Side-Chain Replacements in a Minibinder for a DUF7742 Protein

A phenylalanine that follows two leucines in a loop is the most distinctive residue of this site on the DUF7742 domain-containing protein from Amylibacter. Beside it runs a helix bearing both hydrophobic and basic side chains.

Target sequence: MRRIIHSDIVAAARVLLCVPTEQRDQMITTLFEIAHLGDKLRRRLGRKNLLFGDGTLRGAACLFEMKPQRNMSDIEFGQCFLMVLAKMQDKMRAHQARKLHKNL

Starting minibinder, 92 residues: SLEEAFDEKLEFLPDNLPPNAKKDVKRFKKAFKKAVDIEENDSSEEAKQKVIEELSELLDDISKNAKSTAVRIALVKLAKAAFLLLLDDDDD

This is the structural model for those sequences.
């Protein structure tokens, strides 16, 4: 997937606000999967795909309903934002672990 | 096989999809099985590129009718199952 910046995390969190709490982990996992495959397909085909967007997390998020951004002190929005960050950290740790294994 | 790996990943698709979405899922499954047959008989990058292009075009066509979040997620899972089997995973 392409680089993640702050606006990507905000967009993903705005999608999670539209989703019941018990479904949010599955939804954020899906958004990262869309962005990952969207980047692979975009690089392979030389164009974006309507189902996956442009390979950014923001592009994946924009495929779904989004609520307006809230203040960071809003507990629900803050929790959604933290879920996106936690998923990103998990993906980065897994990526780093694969690189170390390949270098052995 | 690719077909067996694909069928295993489809077990998580919901059973309650609308009839038109079920038709679109069946269209994509048929296209993927044809793509697997092509790949088994021609391992060239040209054949793989054509198969990926055709599947991507079919997904674009299908996704135009995907109005609900549930249908879009099902199509993403379907497409993920297919494309992870066809794409190399070297670019992470």
């Amino acid at each position: 997937m392409r680089r993640i910046i702050h606006s990507d995390i905000v967009a993903a969190a705005r999608v999670l606000l539209c989703v019941p709490t018990e479904q949010r982990d599955q939804m954020i996992t899906t958004l990262f999967e869309i962005a990952h495959l969207g980047d692979k397909l975009r690089r392979r085909l030389g164009r974006k795909n309507l189902l996956f967007g442009d390979g950014t997390l923001r592009g994946a998020a924009c495929l779904f309903e989004m609520k307006p951004q809230r203040n960071m002190s809003d507990i629900e929005f803050g929790q959604c934002f933290l879920m996106v960050l936690a998923k990103m950290q998990d993906k980065m740790r897994a990526h780093q672990a694969r690189k170390l294994h390949k270098n052995l | 096989s690719l077909e067996e790996a694909f069928d295993e990943k489809l077990e998580f698709l919901p059973d309650n999809l609308p009839p038109n979405a079920k038709k679109d899922v069946k269209r994509f499954k048929k296209a993927f099985k044809k793509a697997v047959d092509i790949e088994e008989n021609d391992s060239s990058e040209e054949a793989k590129q054509k198969v990926i292009e055709e599947l991507s075009e079919l997904l674009d066509d299908i996704s135009k009718n995907a109005k609900s979040t549930a249908v879009r997620i099902a199509l993403v899972k379907l497409a993920k199952a297919a494309f992870l089997l066809l794409l190399d995973d070297d670019d992470d």

Every structure and outcome here comes from a predictive model, and none has been tested experimentally. The binder faces the target mainly with helices 3 and 4 and the loop that follows them. Each round makes its replacements in the binder, working from the best design so far and being compared with it.

1. The replacement p.Ile52Gln alters a helix 3 residue that rests against target Arg44 and Leu45. Predicted binding is weaker. Glutamine only grazes those residues, and binder Gln49 loses its hydrogen bonds to Arg44. The branched hydrocarbon of isoleucine probably suits leucine and the aliphatic stem of arginine better than an amide does.

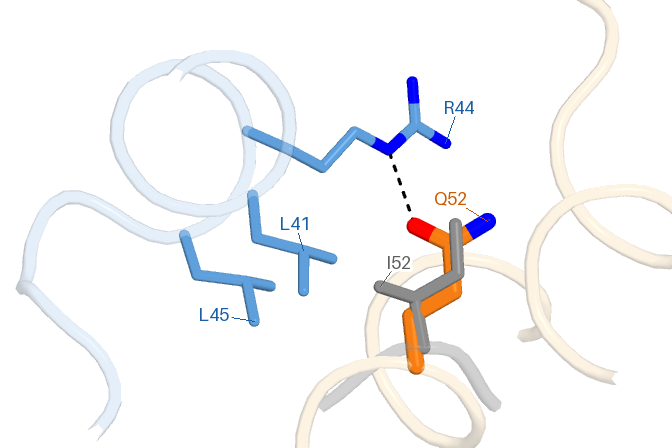
The p.Ile52Gln replacement near target Leu41, Arg44 and Leu45, with the old side chain gray, the new one orange and target residues blue. These views use one predicted model apiece and draw its polar contacts as dashes; the discussion ignores those that don't recur across predictions.

2. In p.Glu45Trp/p.Phe83Ile/p.Asp89Asn, the original residues respectively form a salt bridge with target Arg44, lie against target Leu41 and brush target Lys40. The combination is disfavored by the calculation. Trp45 and Ile83 keep the same partners through packing, Asn89 has no lasting contact, and binder Lys48 and Ile52 leave Arg44. No single replacement can be blamed.

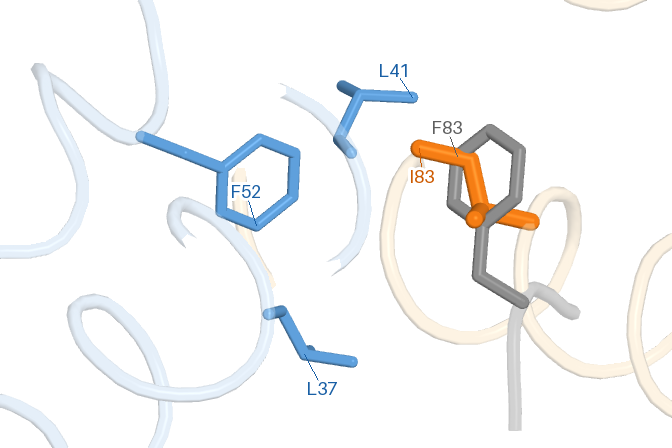
The p.Phe83Ile replacement with target Leu37, Leu41 and Phe52.

3. Binder Lys77, in helix 4, just reaches target Gln26 before the replacement p.Lys77Tyr. Predicted binding is essentially unchanged, and lysine stays. Tyrosine hydrogen-bonds to target Gln26 and Thr30, but such bonds may merely substitute for bonds to water.

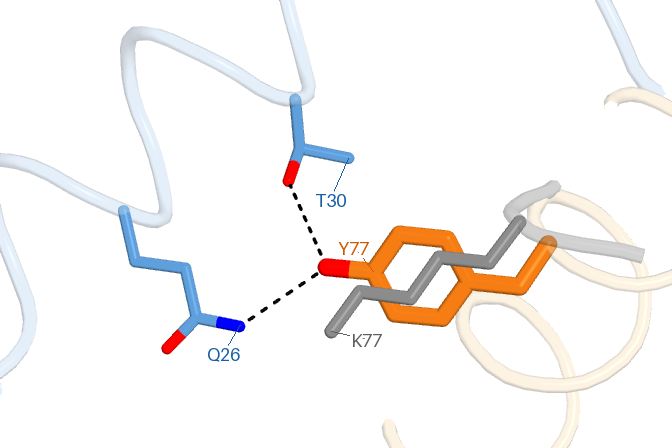
The p.Lys77Tyr replacement with target Gln26 and Thr30.

4. With p.Arg72Tyr, a ring takes the place of a helix 4 arginine lying against target Phe64. The variant is predicted to bind worse. Tyrosine contacts target Leu51, Leu63 and Phe64 and hydrogen-bonds to the Leu51 backbone, but the backbone hydrogen bond between binder Ser56 and target Asn49 disappears. The rigid ring may shift the target loop.

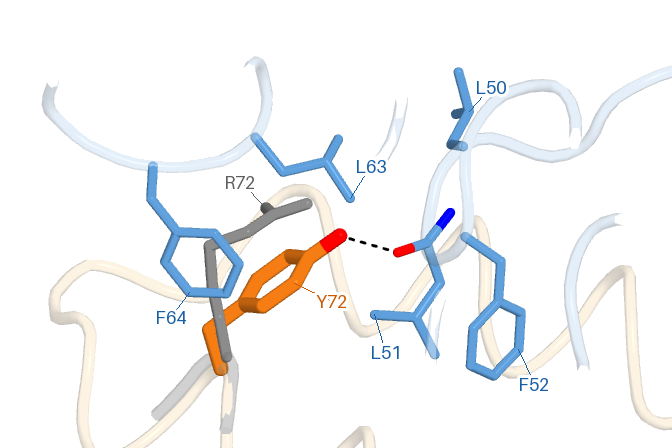
The p.Arg72Tyr replacement with target Leu51, Leu63 and Phe64.

5. The replacement p.Glu45Tyr changes the helix 3 glutamate that pairs with target Arg44. Expected affinity is about the same, and glutamate is retained. Tyr45 and binder Gln49 now both lean on the arginine, which may compensate for the missing salt bridge.

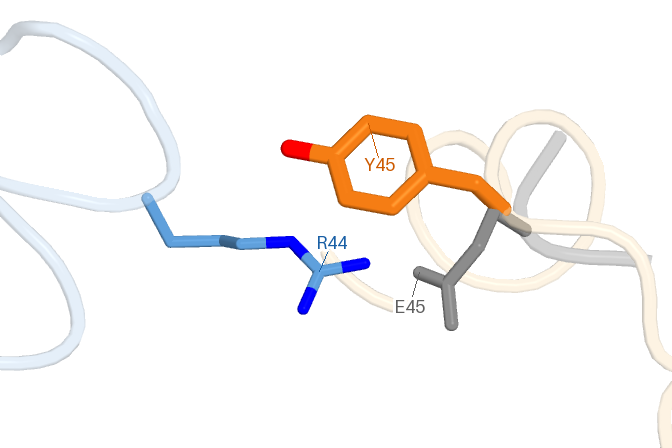
The p.Glu45Tyr replacement with target Arg44.

6. Binder Ala79, in helix 4, touches target Phe52 and is changed by p.Ala79Pro. This is predicted to weaken binding greatly. The model finds no reliable arrangement of the complex. Proline lacks the amide hydrogen needed within a helix, and its ring may also crowd the target.

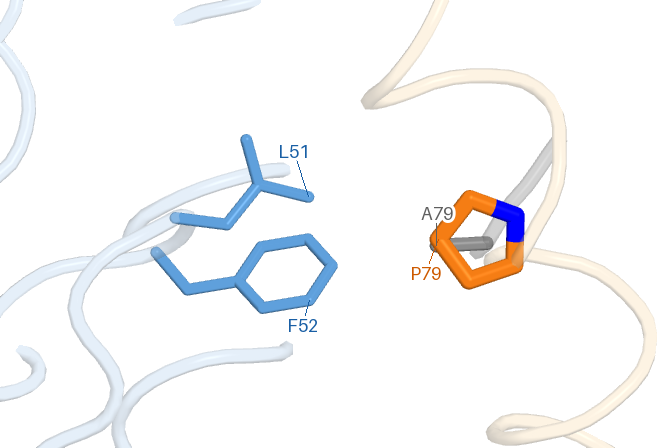
The p.Ala79Pro replacement with target Leu51 and Phe52.

7. The replacement p.Ile73His affects a helix 4 residue in faint contact with target Met27, Thr30 and Phe64. It is expected to reduce affinity. Histidine makes no persistent contact, binder Arg72 leaves Phe64, and the Ser56 backbone bond to target Asn49 is lost. A polar ring seems poorly matched to this largely hydrophobic patch.

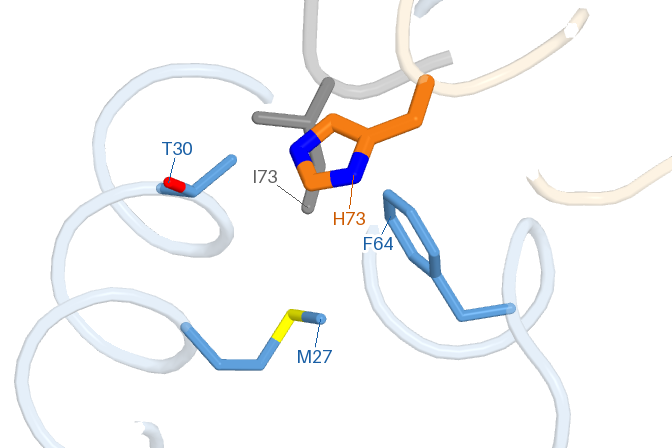
The p.Ile73His replacement with target Met27, Thr30 and Phe64.

8. In p.Glu53Lys/p.Thr69Asp/p.Ile73Leu, the glutamate rests on target Leu45, the threonine rests on target Phe64, and the isoleucine skims the patch just described. Predicted binding is stronger, and all three are carried forward. Leu73 settles against target Met27 and Phe64. Asp69 keeps the Phe64 contact and hydrogen-bonds to the backbone of target Glu65, despite their like charges, while Lys53 only brushes Leu45. Better packing and the new bond are plausible causes, but neither is tested alone.

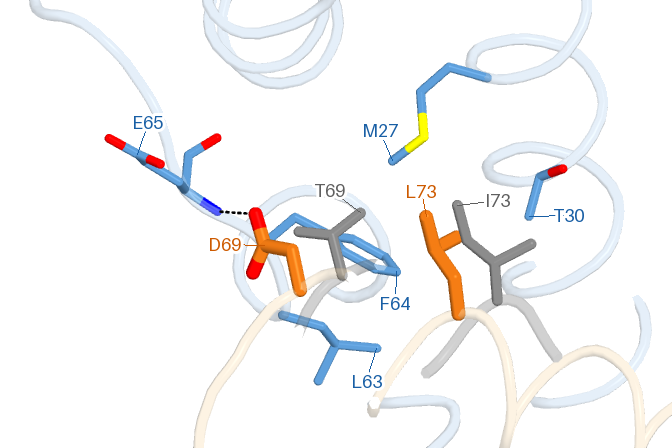
The p.Thr69Asp and p.Ile73Leu replacements with target Met27, Phe64 and Glu65.

9. The set p.Glu45Met/p.Lys77Glu/p.Leu87Ile changes the salt-bridge partner of target Arg44, a lysine now without stable contact, and a loop leucine touching target Lys40 and Leu41. The calculation strongly disfavors it. Ile87 keeps those contacts and Glu77 grazes target Gln26 and Thr30. Met45, however, offers nothing in place of the salt bridge, and binder Gln49 and Ile52 lose interactions with Arg44. Disruption there may explain the result, though the replacements cannot be separated.

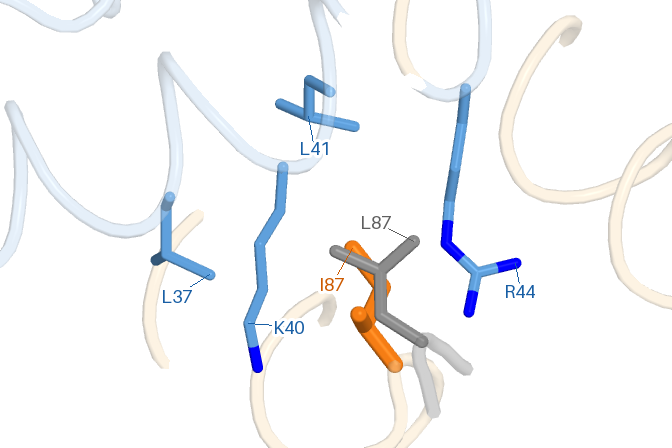
The p.Leu87Ile replacement with target Leu37, Lys40, Leu41 and Arg44.

10. The replacement p.Ile52Glu puts an acid where isoleucine meets target Arg44 and Leu45. Predicted binding is much weaker. A salt bridge to Arg44 forms, but the hydrophobic packing goes, as do hydrogen bonds from binder Gln49 to Arg44 and from binder Asp88 to target Lys40. Together with round 1, this suggests that the position needs a nonpolar side chain.

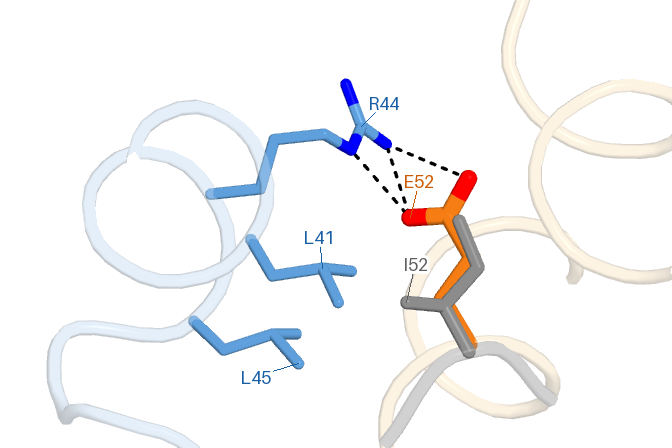
The p.Ile52Glu replacement with target Leu41, Arg44 and Leu45.

11. Binder Ser56, in helix 3, hydrogen-bonds to target Asn49, and p.Ser56Thr adds a methyl group to it. The variant is predicted to bind worse. Threonine presses against target Leu45 and Asn49 without making the hydrogen bonds. Its branch probably prevents the close approach they require.

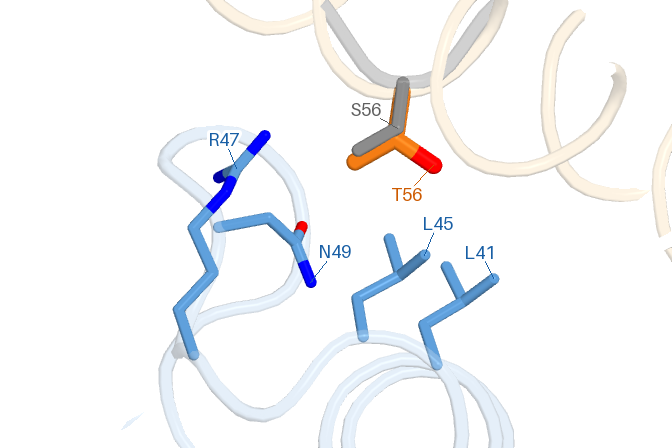
The p.Ser56Thr replacement with target Leu45, Arg47 and Asn49.

12. The replacement p.Arg72Phe removes an arginine that touches target Phe64 and, in the best design so far, hydrogen-bonds to the target Leu63 backbone. It is expected to reduce affinity sharply. No dependable complex emerges. As with tyrosine, a stiff ring may fit less well than a flexible chain.

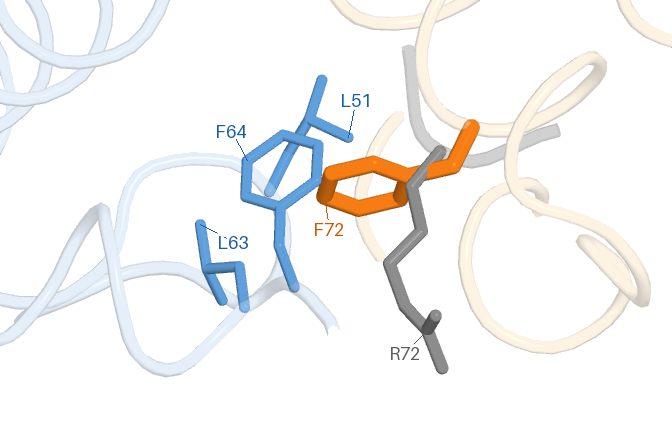
The p.Arg72Phe replacement with target Leu51, Leu63 and Phe64.

13. In p.Ser63Leu/p.Ala79Tyr/p.Lys80Asn, the serine touches target Leu51 and the alanine target Phe52, while the lysine lies along target Leu37 and forms a salt bridge with target Glu33. Predicted binding is far weaker. The model cannot place the binder with confidence. Crowding of the target loop and loss of the charge pair are both possible causes.

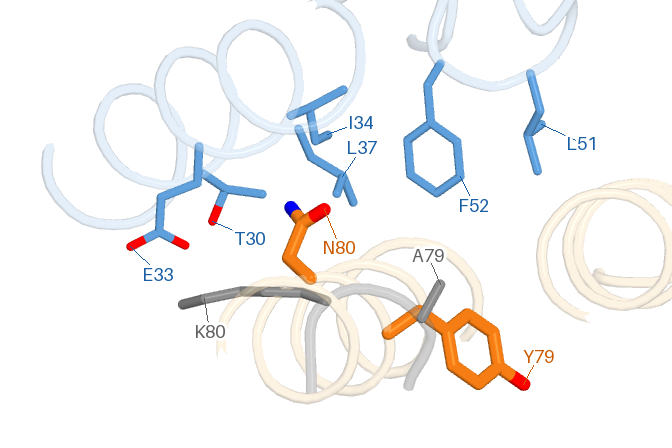
The p.Lys80Asn and p.Ala79Tyr replacements with target Glu33, Leu37, Leu51 and Phe52.

14. The replacement p.Asp60Lys reverses a charge in helix 3. The aspartate pairs with target Arg47 and hydrogen-bonds to target Asn49 and the Leu50 backbone. The change is heavily disfavored by the calculation. Lysine holds none of these contacts, and binder Ser56, Lys64 and Leu75 also lose interactions with the loop. Aspartate probably anchors this segment, whereas lysine cannot accept hydrogen bonds and would repel Arg47.

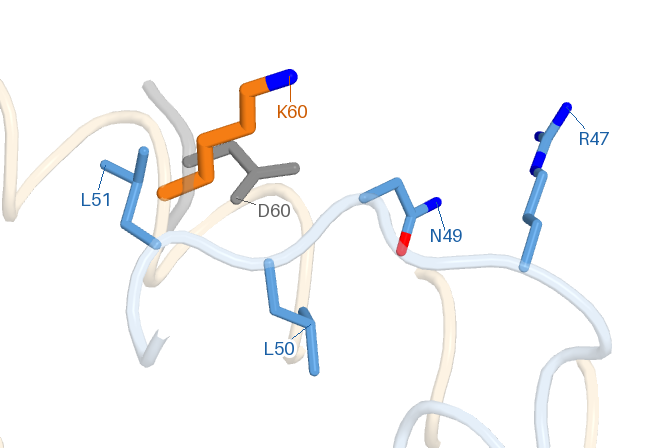
The p.Asp60Lys replacement with target Arg47, Asn49, Leu50 and Leu51.

15. The set p.Phe28Leu/p.Ser63Val/p.Leu87Phe changes a helix 2 residue with no regular target contact, the serine beside target Leu51, and the leucine on target Lys40 and Leu41. It is predicted to weaken binding. Leu28 stays out of contact, Val63 adds target Leu50, and Phe87 adds target Leu37 and Arg44. Yet the backbone bonds of binder Ser56 and Asp88 are lost, so the extra bulk may displace polar contacts. An effect on the binder's own fold is also possible.

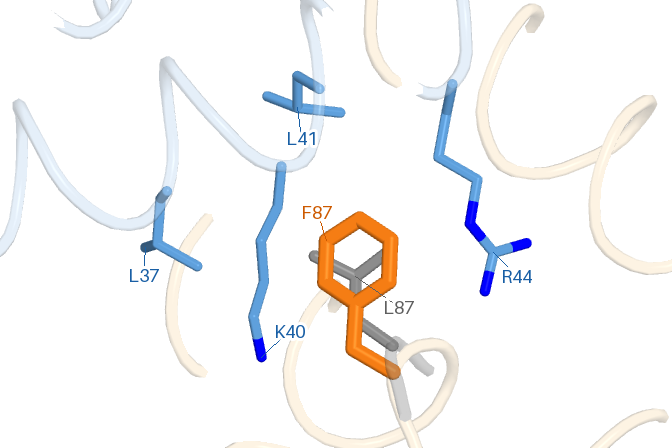
The p.Leu87Phe replacement with target Leu37, Lys40, Leu41 and Arg44.

16. Binder Lys48, in helix 3, lies against target Arg44 before the replacement p.Lys48Asp. Predicted binding is weaker. Aspartate forms a salt bridge with Arg44, but binder Glu45 loses its own and Ile52 loses contact with the arginine. The new acid apparently draws Arg44 away from its existing partners.

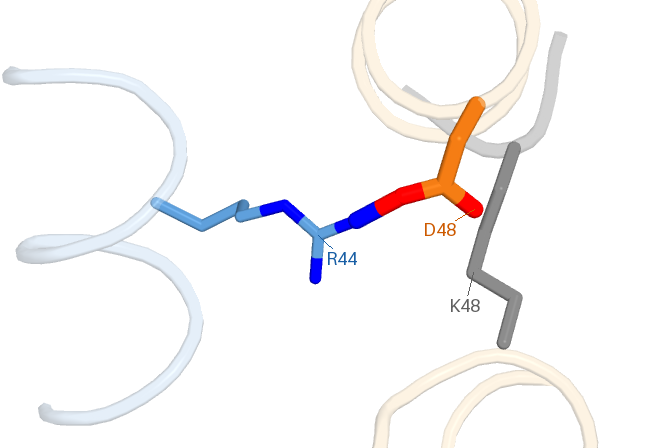
The p.Lys48Asp replacement with target Arg44.

17. In p.Lys48Tyr/p.Val76Ala/p.Asp92Glu, the lysine touches target Arg44, the valine sits against target Ile34 and Leu51, and the terminal aspartate has a backbone hydrogen bond with target His95. The variant is predicted to bind much worse. Its placement on the target is uncertain. Shortening valine could leave a hydrophobic cavity, but the other replacements may contribute.

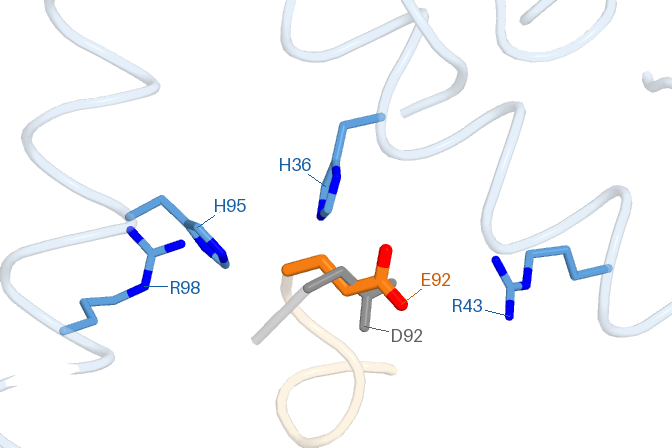
The p.Asp92Glu replacement with target His36, Arg43, His95 and Arg98.

18. The replacement p.Ile62Leu alters a helix 3 residue with no sustained target contact. It is expected to enhance affinity and is kept. Leucine makes no contact either, and the only new feature brings binder Glu11 near the like charge of target Glu33. The contacts do not explain the gain; leucine's greater helix propensity may help.

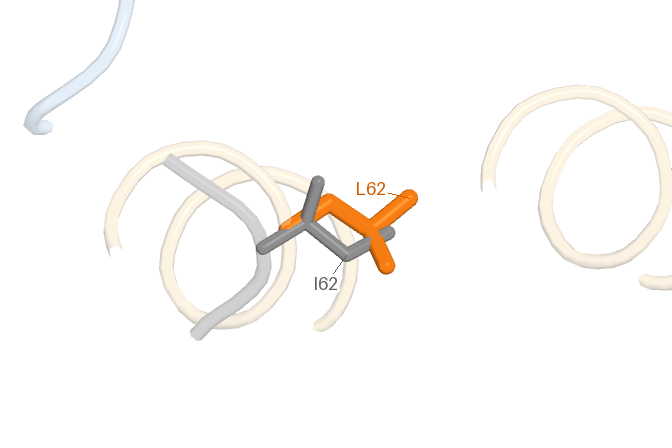
The p.Ile62Leu replacement, with no target residue near enough to be drawn.

19. The replacement p.Ala79Gly removes the methyl group that meets target Phe52. Predicted binding is much stronger, and glycine is adopted. It scarcely touches Phe52, while binder Lys48 leaves target Arg44 and binder Arg72 loses its bond to target Leu63. Although glycine usually destabilizes helices, here it may give the target's ring room to settle, consistent with the results for proline and the tyrosine-containing set.

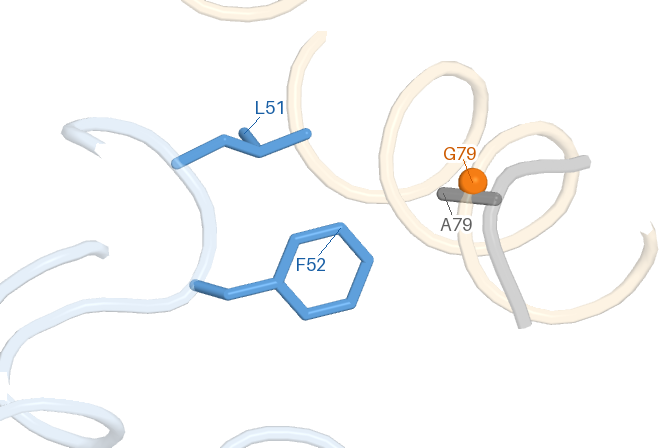
The p.Ala79Gly replacement with target Leu51 and Phe52.

The best design overall carries p.Glu53Lys/p.Ile62Leu/p.Thr69Asp/p.Ile73Leu/p.Ala79Gly. It has a confidently modelled interface and is predicted to bind far better than the starting design.

Final sequence: SLEEAFDEKLEFLPDNLPPNAKKDVKRFKKAFKKAVDIEENDSSEEAKQKVIKELSELLDDLSKNAKSDAVRLALVKLGKAAFLLLLDDDDD

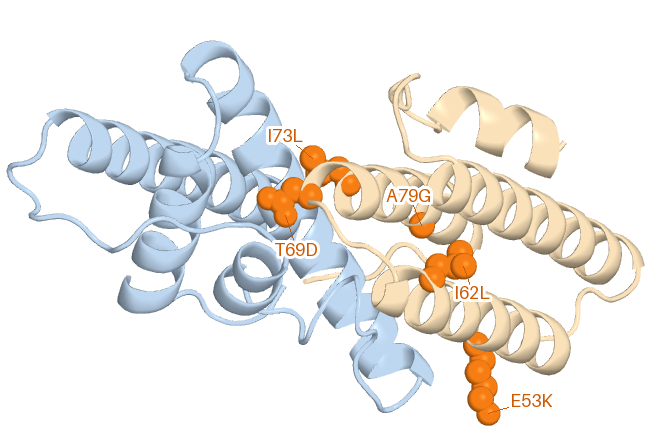
The final complex, with the target pale blue, the binder pale orange and side chains that differ from the start as orange spheres.

The predictions favor a binder that fits closely around the target loop from Arg47 to Phe52. This calls for aspartate at binder position 60 and serine at 56 to supply polar contacts, and glycine at 79 opposite target Phe52. Binder Leu59, Leu75, Val76 and Phe83 provide the surrounding hydrophobic surface, although none is tested alone.

At target Arg44 and Leu45, the calculation prefers nonpolar Ile52, supported by the hydrogen bonds of binder Gln49 and by Glu45, for which tyrosine serves about equally well. Near target Phe64, it prefers flexible Arg72 and the jointly introduced Asp69 and Leu73, with Leu62 behind the interface. Binder Lys80, Asp90 and Asp91 pair with target Glu33, Arg43 and Lys102 in the final model.

The predictions argue against aromatic rings at binder position 72, histidine at 73, proline or added bulk at 79, branching at 56, a positive charge at 60, polar residues at 52 and an acid at 48. On this target, a new contact is seldom favored when it displaces an established one.